Client: The target is the ribonuclease VapC from Actinomycetes, and the binder is a nanobody.

Target sequence: MPEAVLDNSAYARIRTTPAVRDAVLEYVGSPLHTLRSVLVQRMEIGVSARDVAEYDAGMSVLAGMPVLPQTDAVVAVAHEMQRALVQRGTHRGPKVVDVVIAATALVHDAEVLHYDADYDLIADAEPRLRTRWVVPRGSVA

Starting nanobody: EVQLVESGGGLVQTGDSLRLSCAASGSSLIPNLMAWFRQAPGKQRELVARVNVFGATEYADFAKVRFTISRDTAKQTVYLQMSSLRPEDTAVYYCAVDILFVEYWGQGTQVTVSS

Where do they meet?

Consultant: At a mostly helical site. The nanobody's CDR1 lies across target V28, H33 and V61, CDR2 sits by M59, S60 and A63, and CDR3 covers residues from Y11 to L25. Numbering runs sequentially along each chain, without an antibody scheme. Every structure and effect on binding here comes from a model's assessment of the interface, not from measurement.

Client: What happens with the nanobody mutations G26A, S27D and L29H?

Consultant: In CDR1, G26 and S27 graze target G29 and V28 respectively, while L29 rests against V28 and L35. This design is predicted to bind far worse than the start, which remains the baseline. It has no reliable placement on the target. A polar histidine may suit those hydrophobic neighbours poorly, but the mutations cannot be separated.

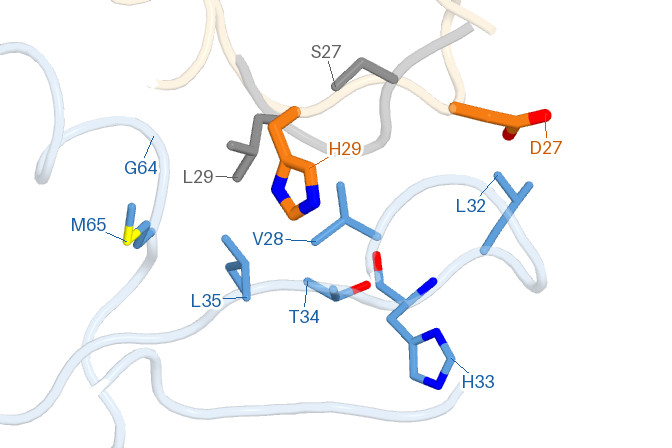
L29H and S27D near target V28, L35 and M65, with old side chains gray, new ones orange and target residues blue. Dashes in these pictures mark polar contacts in a single prediction; only those that persist from model to model count as bonds in the text.

Client: And G26P alone?

Consultant: G26 has only that faint contact with target G29. Predicted affinity decreases, and the docking is uncertain. Proline restricts the backbone, so the loop may need glycine's flexibility here.

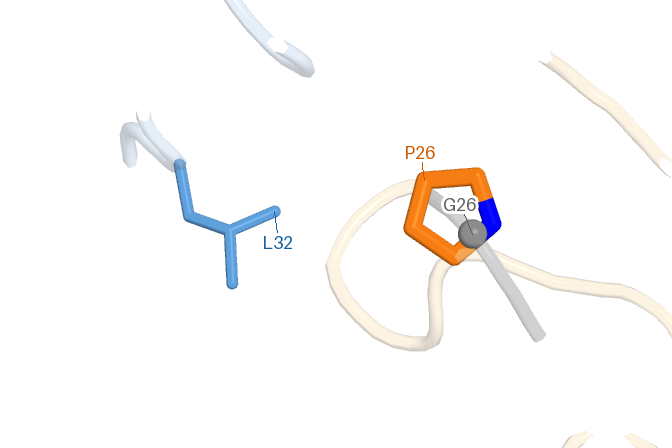
G26P beside target L32.

Client: How about G26S, S28P and V53I?

Consultant: G26 skims target G29, and S28 hydrogen-bonds to the backbone of V28 and H33, including a backbone-to-backbone bond with V28. V53 in CDR2 touches target S60 and A63. Predicted affinity is lower than the baseline's, with no dependable pose. Proline lacks both a backbone NH and serine's hydroxyl, which could disrupt those bonds, though the other mutations may contribute.

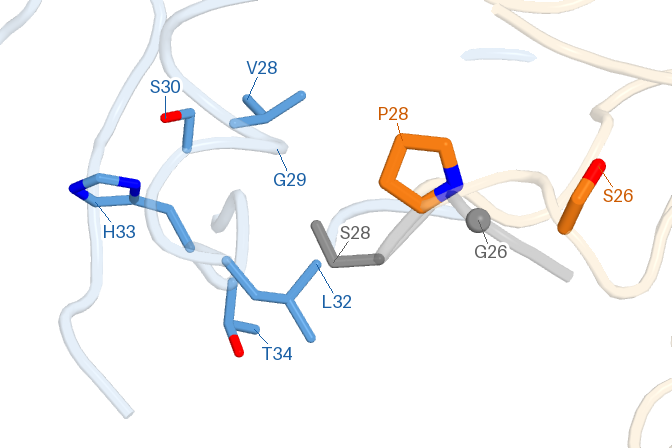
S28P and G26S near target V28, G29 and H33.

Client: What does Y104H do?

Consultant: Y104 in CDR3 just brushes target L25. Predicted affinity is essentially unchanged, so the baseline keeps tyrosine. The histidine finds no lasting partner, and binder I30 loses contact with target G64. Position 104 looks peripheral.

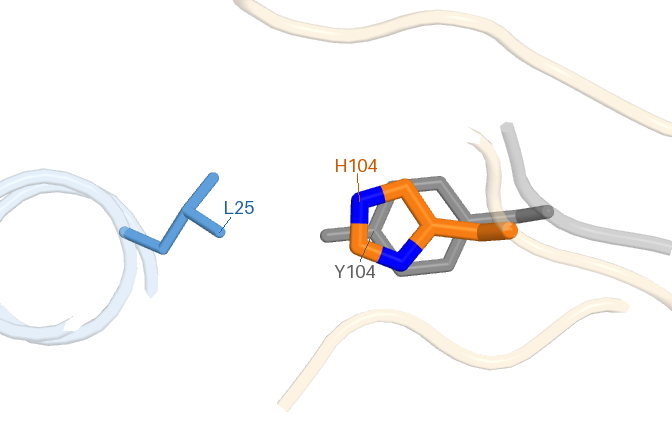
Y104H beside target L25.

Client: What about combining G26S, N32G and V102I?

Consultant: G26 lies near target G29. N32 contacts S60 and V61, with a backbone hydrogen bond to S60, and V102 meets R21 and L25. The combination is predicted to bind worse. Its position is too uncertain to read contacts from. Removing the side chain at 32 might cost packing, but this design does not isolate that.

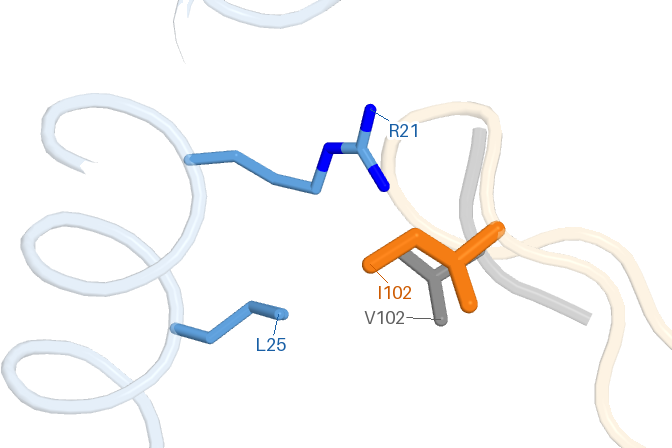
V102I with target R21 and L25.

Client: And N32E by itself?

Consultant: It replaces the same asparagine that sits against target S60 and V61. Predicted affinity increases, making this the new baseline. E32 still touches both residues, though without the backbone hydrogen bond. Elsewhere, binder L29 gains target M65, while V102 loses L25. No salt bridge appears, so the benefit may come from how CDR1 settles.

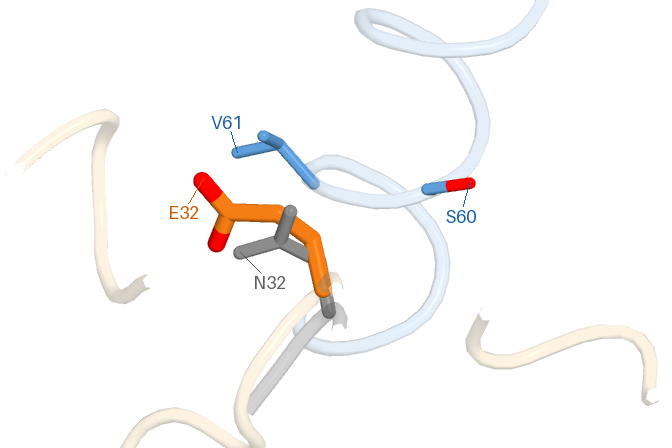
N32E with target S60 and V61.

Client: What comes of F54V, L100W and Y104I?

Consultant: F54 covers target M59, S60 and A63, L100 nestles among I14, V24 and L25, and Y104 grazes L25. Predicted affinity falls far below the N32E baseline, and no clear binding mode emerges. Tryptophan may be too bulky for the leucine's niche, and valine may be too short at 54.

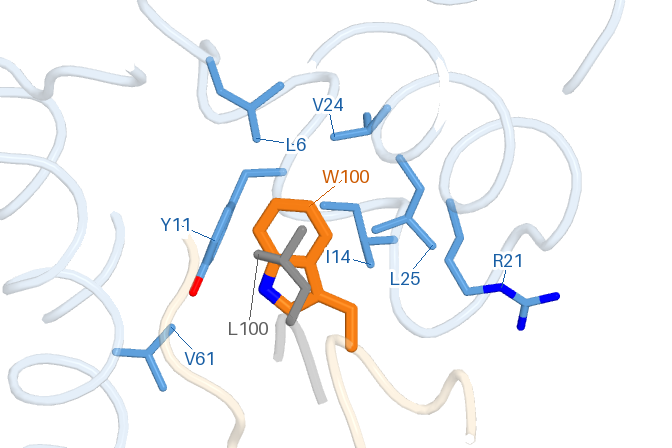
L100W among target I14, V24 and L25.

Client: How do L29I, N52A and F101H fare?

Consultant: In this baseline, L29 contacts target V28, L35, G64 and M65. N52 lightly touches S60, and F101 lies against Y11, R15 and V61. The design is predicted to bind much worse and cannot be placed reliably. Histidine is more polar than phenylalanine, and isoleucine branches closer to the backbone than leucine, so either could spoil hydrophobic packing.

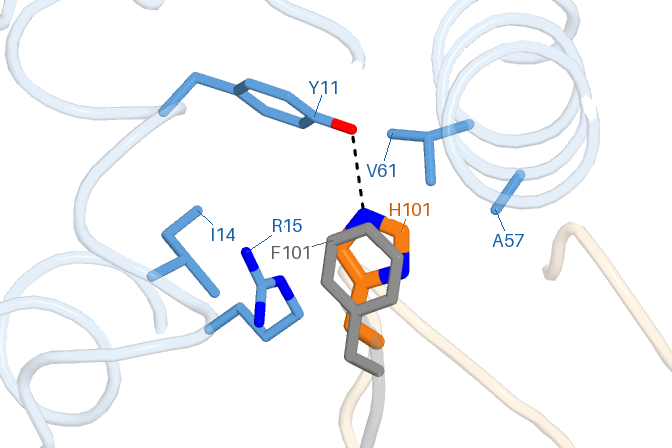
F101H near target Y11, R15 and V61.

Client: What about V53L, F54L and I99L?

Consultant: V53 touches target S60 and A63, F54 touches those and M59, and I99 scarcely reaches L25. Predicted affinity is higher, so all three join N32E in the baseline. L53 keeps its neighbours and adds a backbone hydrogen bond to S60, L54 retains M59 and S60, and L99 now sits against L25.

Binder E32 also gains a backbone hydrogen bond to target S60, N52 closes in on S60, and S27 bonds to the backbone of V28. The leucines may let the loops seat more closely, though the credit belongs to the set.

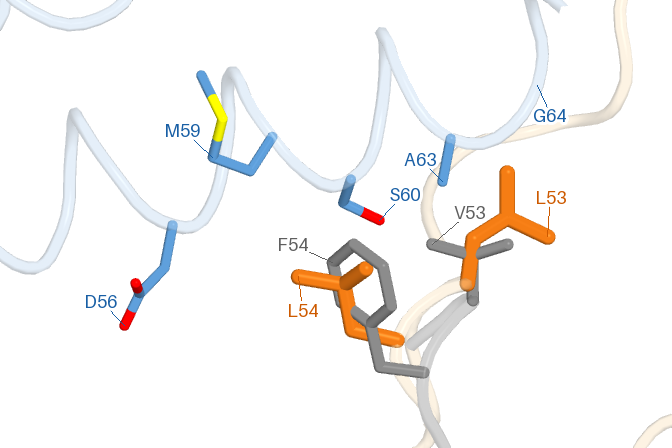
F54L and V53L beside target M59, S60 and A63.

Client: And S28K, L53P and V102T?

Consultant: S28 bonds to the target backbone at V28 and H33, L53 bonds to S60 and touches A63, and V102 contacts R21 and L25 in this baseline. Predicted affinity decreases sharply, leaving no trustworthy pose. Lysine could crowd position 28, proline could distort CDR2, and threonine brings a hydroxyl near a leucine. Any of these might be responsible.

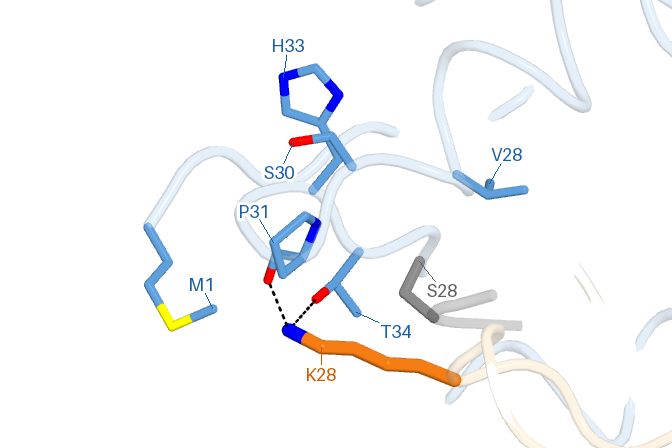
S28K near target V28, P31 and H33.

Client: What does Y104T change?

Consultant: The tyrosine still has just a glancing contact with target L25. The design is predicted to bind about as well as the baseline, and the mutation is not kept. Like histidine, threonine makes no persistent contact, which again suggests this position contributes little.

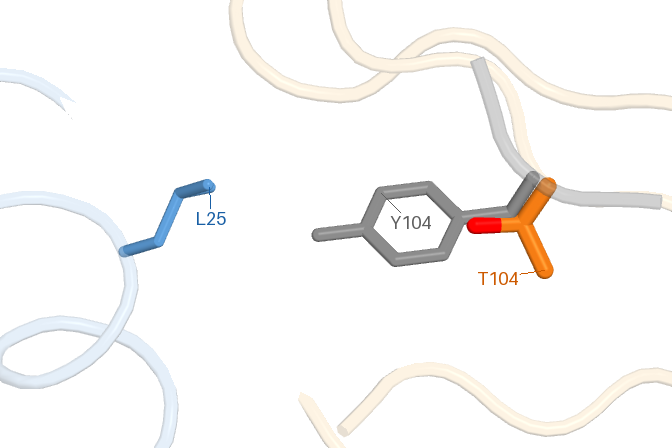
Y104T beside target L25.

Client: How about L54G?

Consultant: L54 leans on target M59 and S60. With glycine, predicted affinity is far lower. G54 has no stable contact, and binder N52 loses its hold on target S60 too. Since this is a single mutation, it suggests that a substantial hydrophobic side chain here supports CDR2 against the helix.

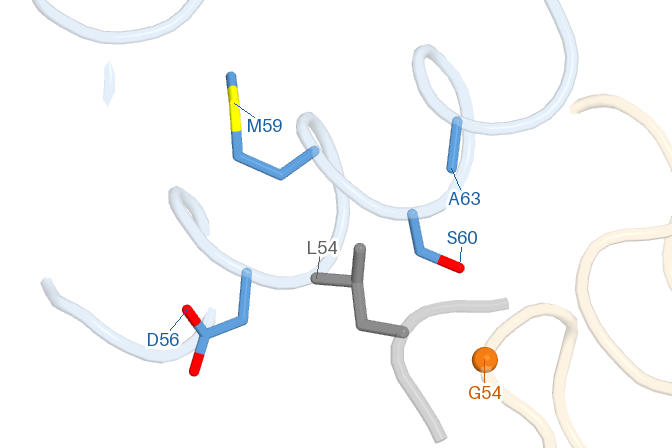
L54G near target D56, M59, S60 and A63.

Client: What happens with S28R, E32Q and L100I?

Consultant: S28 bonds to target V28 and H33, E32 engages S60 and V61, and L100 sits among I14, V24 and L25. This design is predicted to bind far worse. Without a credible pose, contacts cannot explain why. Arginine may be too large at 28, but the subtler changes of charge and branching could matter too.

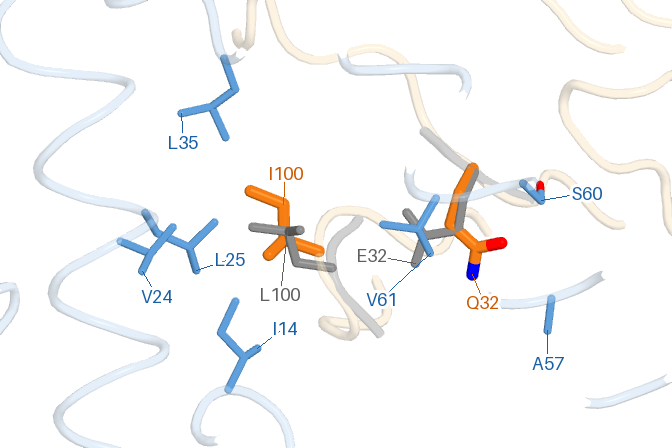
L100I and E32Q with target I14, V24, L25, S60 and V61.

Client: And S28T, N52D and D98E?

Consultant: S28 makes those same bonds to target V28 and H33, N52 touches S60, and D98 has no consistent target partner. The design is predicted to bind better and becomes the baseline. T28 preserves the hydrogen bonds and adds packing against target P31 and H33. D52 stays on S60, and E98 remains without a steady contact. Binder L29 picks up target G64, while S27 loses its bond to V28.

Threonine keeps the hydroxyl and adds a methyl group, a plausible source of the gain, although the other mutations may share in it.

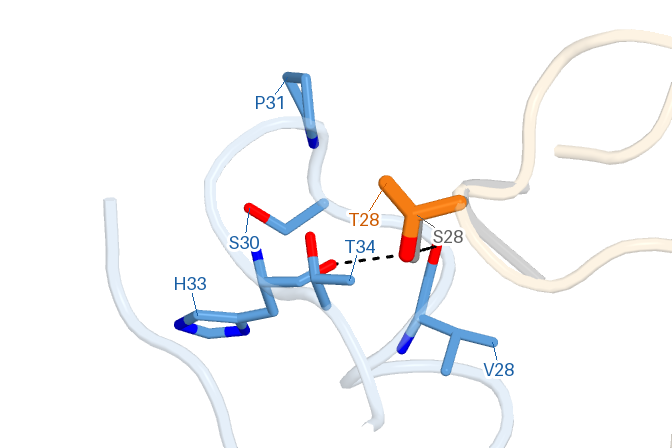
S28T with target V28, P31 and H33.

Client: What does L29K do?

Consultant: L29 now rests against target V28, G64 and M65. Predicted affinity decreases greatly, so leucine stays. The lysine touches V28, V61 and M65 and even hydrogen-bonds to the backbone of V61. That bond probably cannot repay the cost of taking a charged group out of water and into hydrophobic surroundings.

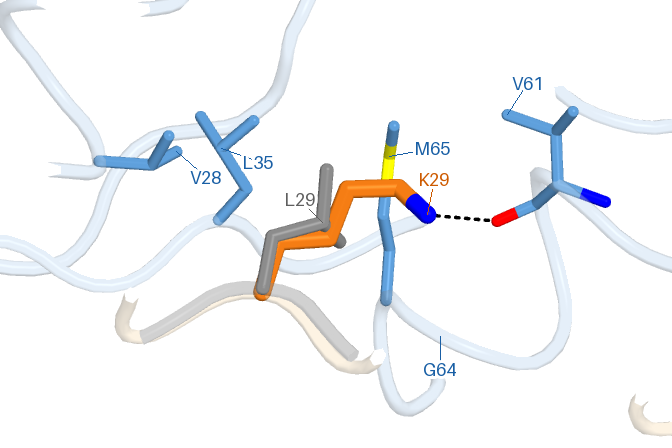
L29K among target V28, V61, G64 and M65.

Client: Which design is best overall?

Consultant: The one carrying S28T, N32E, N52D, V53L, F54L, D98E and I99L. It is predicted to bind far better than the start, with a confidently modelled interface.

Final nanobody: EVQLVESGGGLVQTGDSLRLSCAASGSTLIPELMAWFRQAPGKQRELVARVDLLGATEYADFAKVRFTISRDTAKQTVYLQMSSLRPEDTAVYYCAVELLFVEYWGQGTQVTVSS

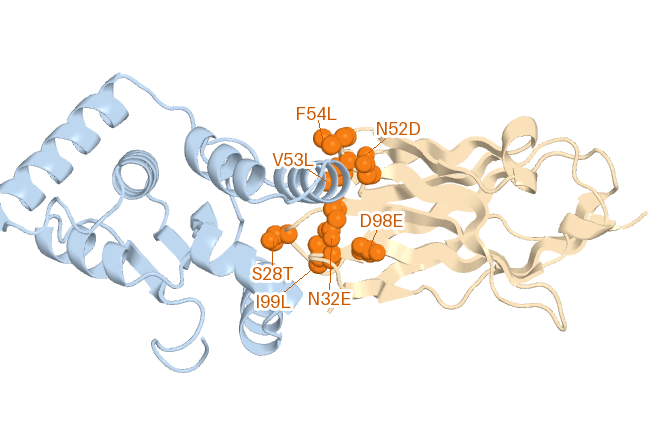
The whole final complex, with the target pale blue, the binder pale orange and side chains that differ from the start as orange spheres.

Client: So what does this target want from a binder?

Consultant: The predictions favor hydrophobic side chains on all three loops: L29 against target V28 and M65, L53 and L54 along the helix bearing M59 and A63, and L99, L100, F101 and V102 over the patch around Y11, I14 and L25. They also favor a small hydroxyl-bearing residue at binder position 28, bonding to the target backbone, and glutamate at 32. Target S60 is a hub, contacted by binder E32, D52, L53 and L54.

The clearest things to avoid are lysine at 29, glycine at 54 and proline at 26, each of which lowers predicted affinity alone. Long basic residues at 28, proline at 28 or 53, tryptophan at 100 and histidine at 101 are suspect, but appear only alongside other mutations. Position 104 tolerates histidine or threonine without predicted benefit.